Fitting a minibinder to the strand edge of GldH

The edge of a β-sheet poses two chemical problems for a binder. Its backbone amides and carbonyls need hydrogen-bonding partners in the correct register, and the side chains around it, some oily and some charged, need complementary neighbours. The target here was the gliding motility lipoprotein GldH from Bacteroidales, and the binder was an 87-residue minibinder. All structures and binding outcomes described here were computed, not measured.

Target sequence: MPDEGWMENTPISFAPEYGDSTITYDITFSVRHSASYSYGNLNLVLDFIAADGNVDRKNLNFAISDEFGNFKGGGFGDYYQRSQLVVSDVKPDDVSKIVVWPAMTGCKTLTGIHNLGITITPHRK

Starting binder: MSFEEKAEKIYDRMDDYLEENGFELTFDEEDGSMSLARPPKPDKSDNDIYVKIKYDDDSLTYEAWVDPNHGDLYDALQEALAEVEEQ

Co-folded model of the target and the binder:
């Protein structure tokens, strides 16, 4: 990948670890962005890929700025973070990989995204 | 397997890759994480952390942070972790 920006044709593929295949999990997706991020939102496409190859595709939108133009995320040093629960109560075999693309129309290279984050925790009733 | 034993096995698996590419692999036993970064420059205090993976067997929680320009580093570290966990 180039050192600058996230290219539209270069996805990130997460392959999480599950310690217990008999329970279900919640999956939270996070983004960290710099102050230089230029859009008011962030559109992403996430493919949740099952062990059998089945693909469940979701569109994800983060509101990055509020109506006053202030970033909505909490500060982390030089970065801002937004988080979103994207799936709940899923079996490990239904999500063996998570593939993520930027989906900003007309943007070949998206700048200002510092990190993408996946958090997987046991589901609580 | 202890965190220290995992760290040794992952490092042994990756050390040639790290040296060839100029990356530093750091293990933090206090928070149970592993990170890939460039070492700090002599005139700077910060390094660039490209990947952080945290997996806690007790809480069954997986967490990964990836610089989207360095998905290959995530692939390498996660593959190493998965192979060590299979042993």

In the starting model, the binder's fourth strand ran alongside a target strand, with binder Tyr62, Ala64 and Val66 making backbone hydrogen bonds to target Ile120, Ile118 and Leu116, respectively. The binder's second helix lay near target Phe14 and Ala15. Throughout, edited residues belong to the binder and the partners they touch belong to the target.

The first design carried T61V/V66L/N69Y. On the fourth strand, Thr61 had rested on Thr121 and Val66 on Ile12 and Phe14, while Asn69, in the following loop, had hydrogen-bonded to the Gly5 backbone. The substitutions were predicted to reduce affinity sharply. Val61 now met Tyr25 and Pro122, Leu66 kept the valine's partners, and Tyr69 spread over Pro2, Gly5, Trp6 and Ile113. These contacts did not explain the loss, and no single edit could be blamed.

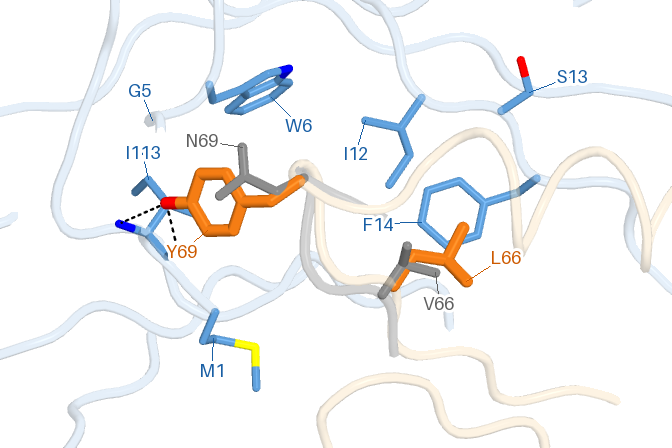
N69Y and V66L near target Gly5, Trp6, Ile12 and Phe14, with old side chains gray, new ones orange and target residues blue. These views use one predicted model apiece and draw its polar contacts as dashes; a bond that most other predictions lack is treated as absent in the text.

The edit I49V shortened a third-strand residue that had only grazed Asn115. With it in the sequence, computed affinity was lower. Valine grazed the same residue, so the interface offered little explanation; the missing methyl group may have mattered to the binder's own packing.

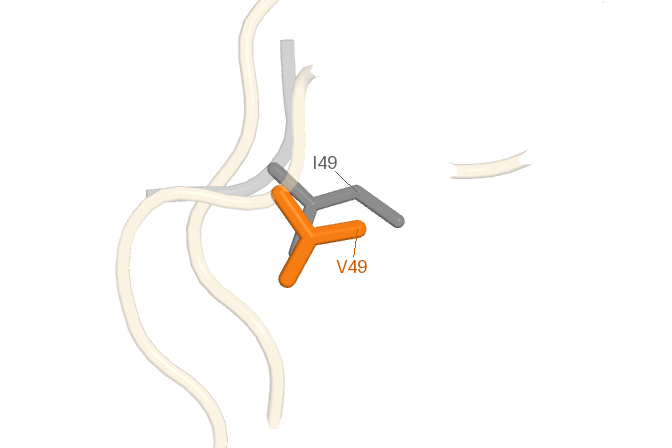
I49V, with no target residue close enough to be drawn.

V66A trimmed the side chain that lay against Ile12 and Phe14. Relative to the starting design, it made a poorer predicted binder. Alanine kept the backbone bond and Phe14 but no longer reached Ile12, and binder Gln78 lost its hold on Ala15. A methyl group was probably too small to cover this hydrophobic patch.

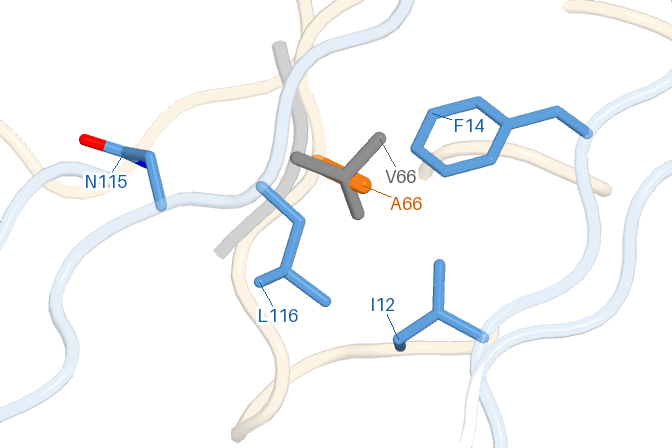
V66A beside target Ile12, Phe14, Asn115 and Leu116.

The next design combined Y62Q/E63R/N69T. Tyr62 had covered Pro16, Glu17 and Ile120, its strand neighbour Glu63 had brushed Ile118 and Thr119, and Asn69 had bonded to Gly5. Modelled binding was on par with that of the starting design, which remained the best so far. Gln62 hydrogen-bonded to Glu17, Arg63 lay against Thr119, and Thr69 touched Gly5 without the bond. New polar contacts may have offset the lost ring packing.

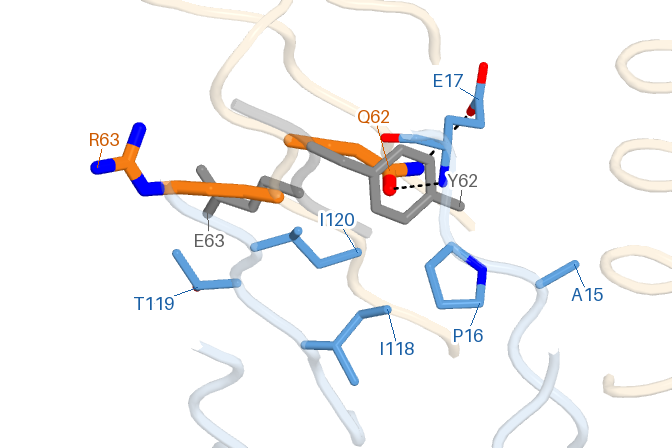
Y62Q and E63R near target Pro16, Glu17, Thr119 and Ile120.

In L60A/E63K/L81M, the strand residue Leu60 had contacted Gly19 and Pro122, Glu63 had been marginal to the interface, and Leu81, on the second helix, had no steady partner. These substitutions greatly reduced predicted affinity. Ala60 retained only Pro122, Lys63 met Thr119, and Met81 just reached Glu17. Lost hydrophobic bulk at position 60 was a plausible cause, though it was not tested alone.

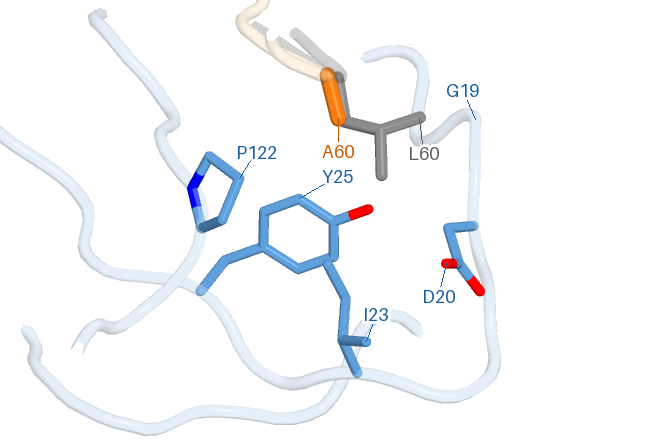
L60A near target Gly19, Ile23, Tyr25 and Pro122.

Y62W enlarged the ring that sat on Pro16, Glu17 and Ile120. Once it was in place, expected affinity was lower. Tryptophan kept those partners and added Phe14, Ala15 and Ile118, while binder Gln78 stopped packing against Ala15. The larger ring may have crowded its neighbour, and touching more of the target brought no predicted benefit.

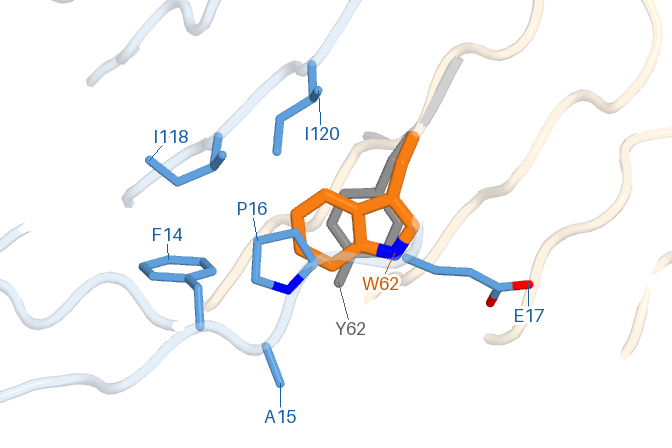
Y62W among target Phe14, Ala15, Pro16, Glu17, Ile118 and Ile120.

L77Y changed a second-helix residue with no steady target contact. It made a better predicted binder than the starting design and was carried forward. Tyr77 had no steady partner either, but in a binder loop Ser45 gained hydrogen bonds to Arg32, and Asp46 bonded to His114. Some contacts lapsed, including that of binder Tyr74 with Phe14. The tyrosine probably acted indirectly, adjusting how the binder sat on the target.

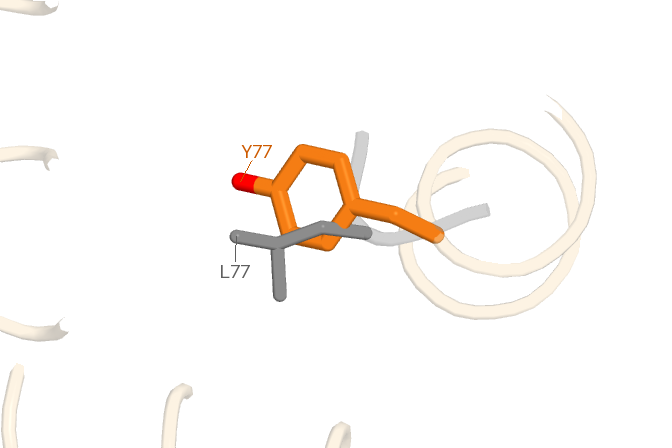
L77Y, with the old binder laid onto the new pose and no target residue close enough to be drawn.

S59L/N69L/L81V was built on that design. Ser59, on the fourth strand, had skimmed Thr121 and Pro122, Asn69 now bonded to the backbones of Gly5, Trp6 and Ile113, and Leu81 lightly touched Ala15. This variant's computed binding was stronger, and it became the best design so far. Leu59 packed against Pro122, Leu69 lay on Glu4 and Gly5, and Val81 grazed Glu17. Binder Tyr62 and Tyr74 regained Glu17 and Phe14, respectively. Nonpolar packing at both ends of the strand may have outweighed the lost hydrogen bonds, but the credit belonged to the set.

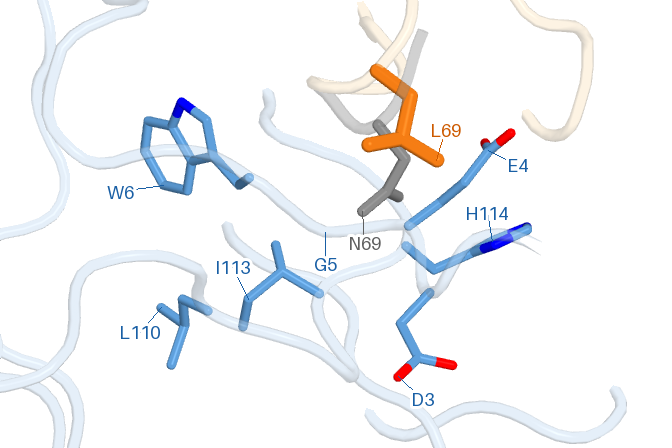
N69L near target Glu4, Gly5, Trp6 and Ile113.

Q78Y replaced a second-helix glutamine that bonded to the backbones of Ser13 and Ala15 and leaned on Phe14. The substitution was predicted to reduce affinity severely. Tyr78 touched Ser13 and Ala15 and hydrogen-bonded to Lys97, but the backbone bonds were gone, and binder Tyr74 left Phe14. Glutamine's amide can both donate and accept hydrogen bonds, and its reach apparently suited this exposed backbone.

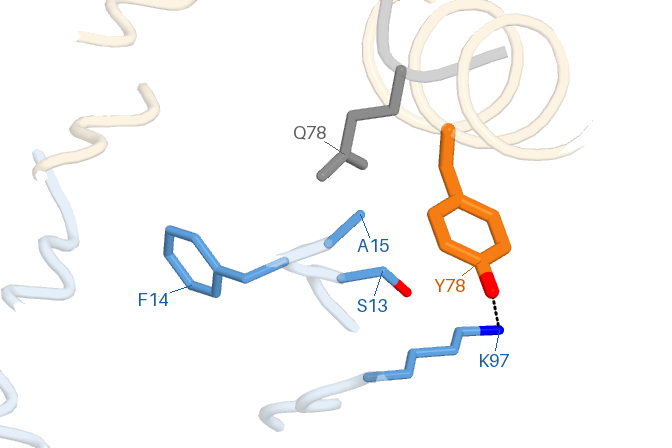
Q78Y near target Ser13, Phe14, Ala15 and Lys97.

A64V enlarged a strand residue that touched Phe14 and paired with the Ile118 backbone. With valine there, predicted affinity was essentially unchanged, and the edit was not kept. Val64 added packing against Ile118, but binder Val66 lost Ile12 and the second helix shed contacts with Ser13 and Ala15. Gains and losses seemed to cancel.

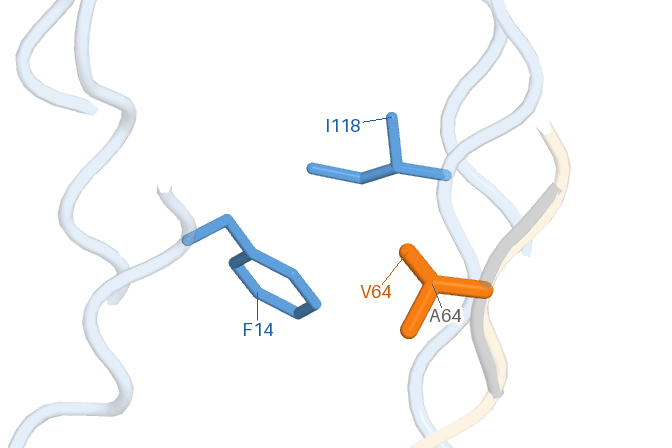
A64V beside target Phe14 and Ile118.

Y62I/Y74L/E85R replaced the ring on Pro16, Glu17 and Ile120, the helical ring on Ser13 and Phe14, and a helical glutamate close to the like-charged Glu17. Relative to the best design so far, it made a far poorer predicted binder. Ile62 kept only its backbone bond, and Leu74 only Phe14. Arg85 formed a salt bridge with Glu17, but binder Lys6 lost its own. Exchanging salt bridges probably could not repay the loss of aromatic packing.

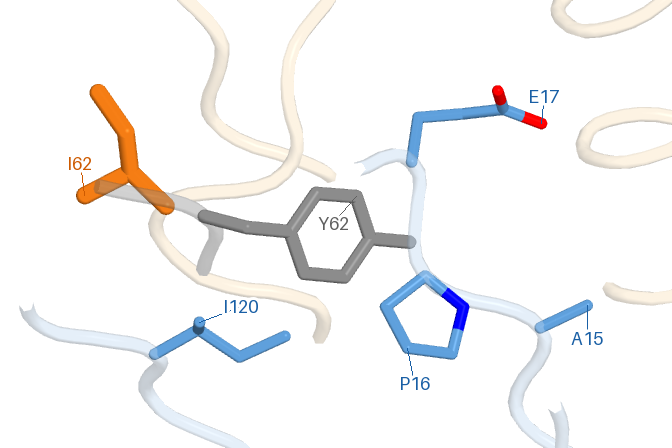
Y62I near target Ala15, Pro16, Glu17 and Ile120.

In S45L/Y74L/Q78N, the loop residue Ser45 had bonded to Arg32, while Tyr74 and Gln78 had shared the stretch from Ser13 to Ala15. Modelled binding was weaker than that of the best design so far. Leu45 lay against Arg32 and bonded through its backbone to Arg32 and Asn115. Leu74 again touched only Phe14, and Asn78 bonded to Ser13 but not Ala15. The shorter helical side chains may have held this stretch less completely.

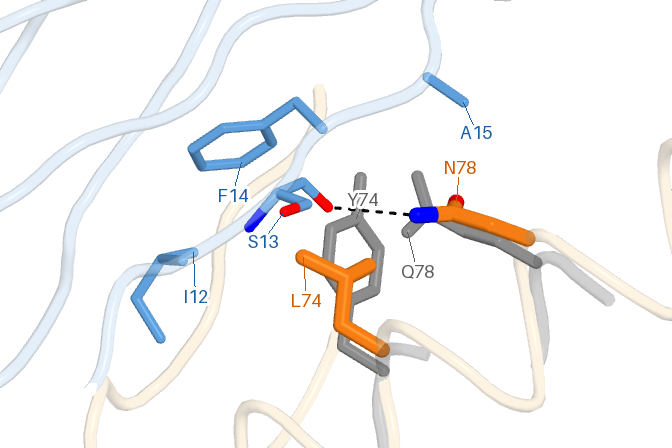
Q78N and Y74L near target Ser13, Phe14 and Ala15.

S35M/Y62I/Q78N joined an edit at a second-strand serine with no steady partner to replacements of the ring on Pro16 and the amide bonded to Ser13 and Ala15. These substitutions reduced predicted affinity drastically. The complex could not be modelled reliably, so no new contacts could be assigned. Weakening two neighbouring anchors together was a possible cause.

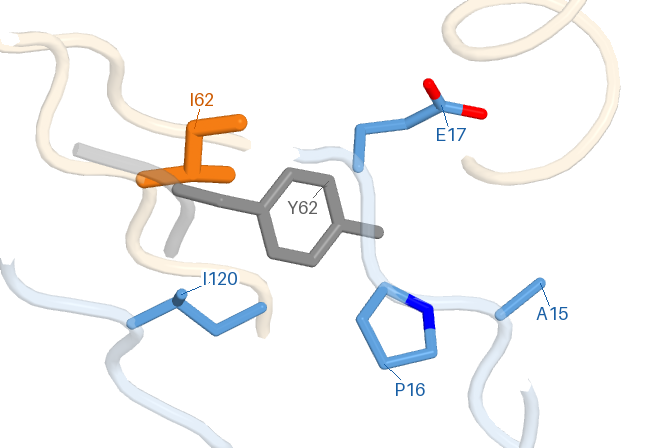
Y62I with target Ala15, Pro16, Glu17 and Ile120.

L59M/L60F/V66G altered both ends of the fourth strand, where Leu59 had touched Pro122, Leu60 had touched Tyr18 and Gly19, and Val66 had covered Ile12 and Phe14. With these edits, expected affinity was much lower, and the binder's placement was uncertain. Glycine lacks a side chain and tends to destabilize strands, so it was a reasonable suspect given V66A, though the other edits may have contributed.

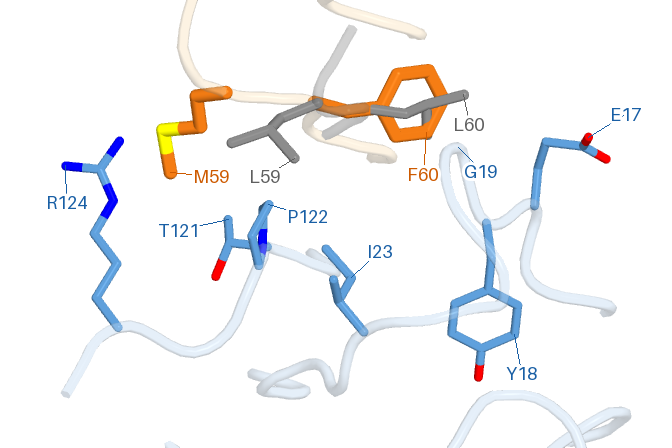
L60F and L59M near target Tyr18, Gly19, Thr121 and Pro122.

Y62R put a positive charge in place of the ring on Pro16, Glu17 and Ile120. It made a poorer predicted binder than the best design so far. Arg62 formed a salt bridge with Glu17 but gave up packing on Pro16 and Ile120, and binder Ser45 lost Arg32. An exposed charge pair, which must compete with water, was probably worth less than that packing.

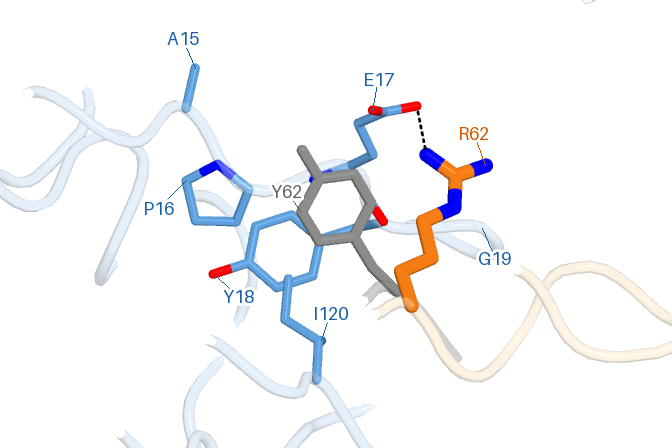
Y62R near target Pro16, Glu17 and Ile120.

D43E/Y62N/D75L changed a loop aspartate resting on Phe76, the same tyrosine, and a second-helix aspartate at the fringe of Ser13. This variant's computed binding was far weaker. Glu43 and Leu75 found no steady partners, and Asn62 bonded to the Glu17 backbone without the ring's packing. Binder Asp46 and Leu59 also lost His114 and Pro122, respectively. Since glutamine at position 62 had been tolerated in other company, the loss could not be assigned to polarity there alone.

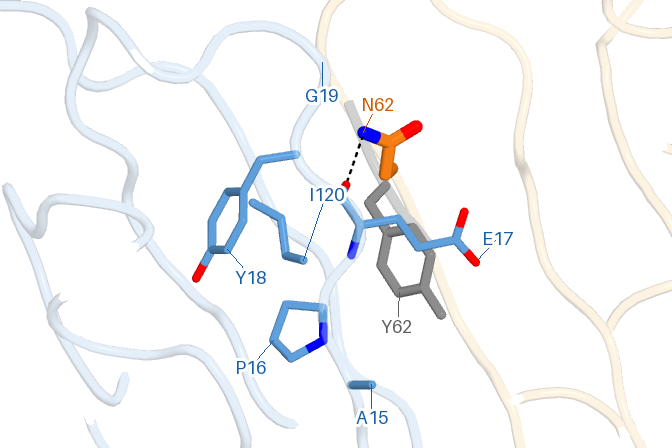
Y62N near target Pro16, Glu17 and Ile120.

Y74Q exchanged the ring on Ser13 and Phe14 for an amide. The substitution was predicted to reduce affinity greatly. Gln74 bonded to the Ser13 backbone but left Phe14, and the binder's loop lost contacts with Arg32 and Phe76. Together with the leucine variants, this suggested that the position needed a broad aromatic surface.

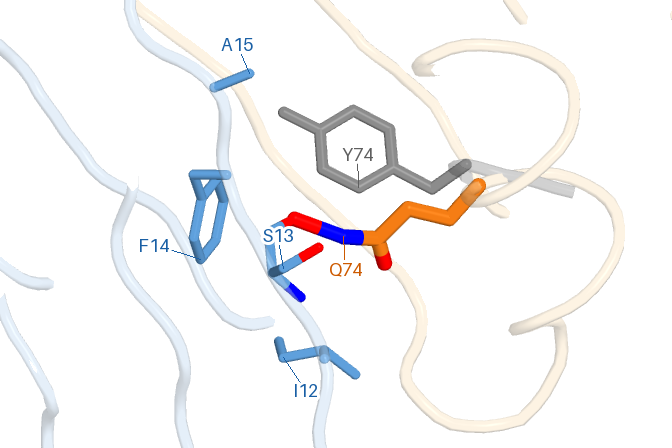
Y74Q near target Ile12, Ser13, Phe14 and Ala15.

The best design overall therefore carried S59L/N69L/L77Y/L81V. It was predicted to bind far better than the starting design, and its interface was modelled with confidence.

Final binder: MSFEEKAEKIYDRMDDYLEENGFELTFDEEDGSMSLARPPKPDKSDNDIYVKIKYDDDLLTYEAWVDPLHGDLYDAYQEAVAEVEEQ

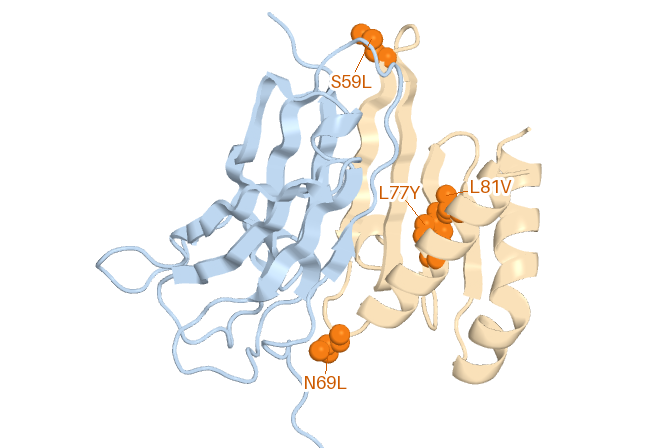
The whole final complex, with the target pale blue, the binder pale orange and the side chains that differ from the start as orange spheres.

On this target, the predictions favored a strand paired through binder positions 62, 64 and 66 with target Ile120, Ile118 and Leu116. They favored tyrosine at 62 over Pro16 and Ile120, alanine or valine at 64, and valine at 66 against Ile12 and Phe14. Binder Trp65 covered a broad patch including Arg32 and Asn115, and Pro68 met Trp6, but neither was varied. On the helix, they favored tyrosine at 74 against Phe14, glutamine at 78 for the Ser13 and Ala15 backbones, and tyrosine at 77, whose effect appeared indirect. Leucines at 59 and 69 and valine at 81 were favored as a group, with Leu60 retained and the loop at 43 to 46 meeting target Arg32, Phe76 and His114. The predictions argued against shrinking positions 49 and 66, placing a bulky ring at 78, removing the ring at 74, or replacing Tyr62 with tryptophan or arginine. An added contact or salt bridge brought no predicted gain when it displaced the packing or backbone bonds of these anchors.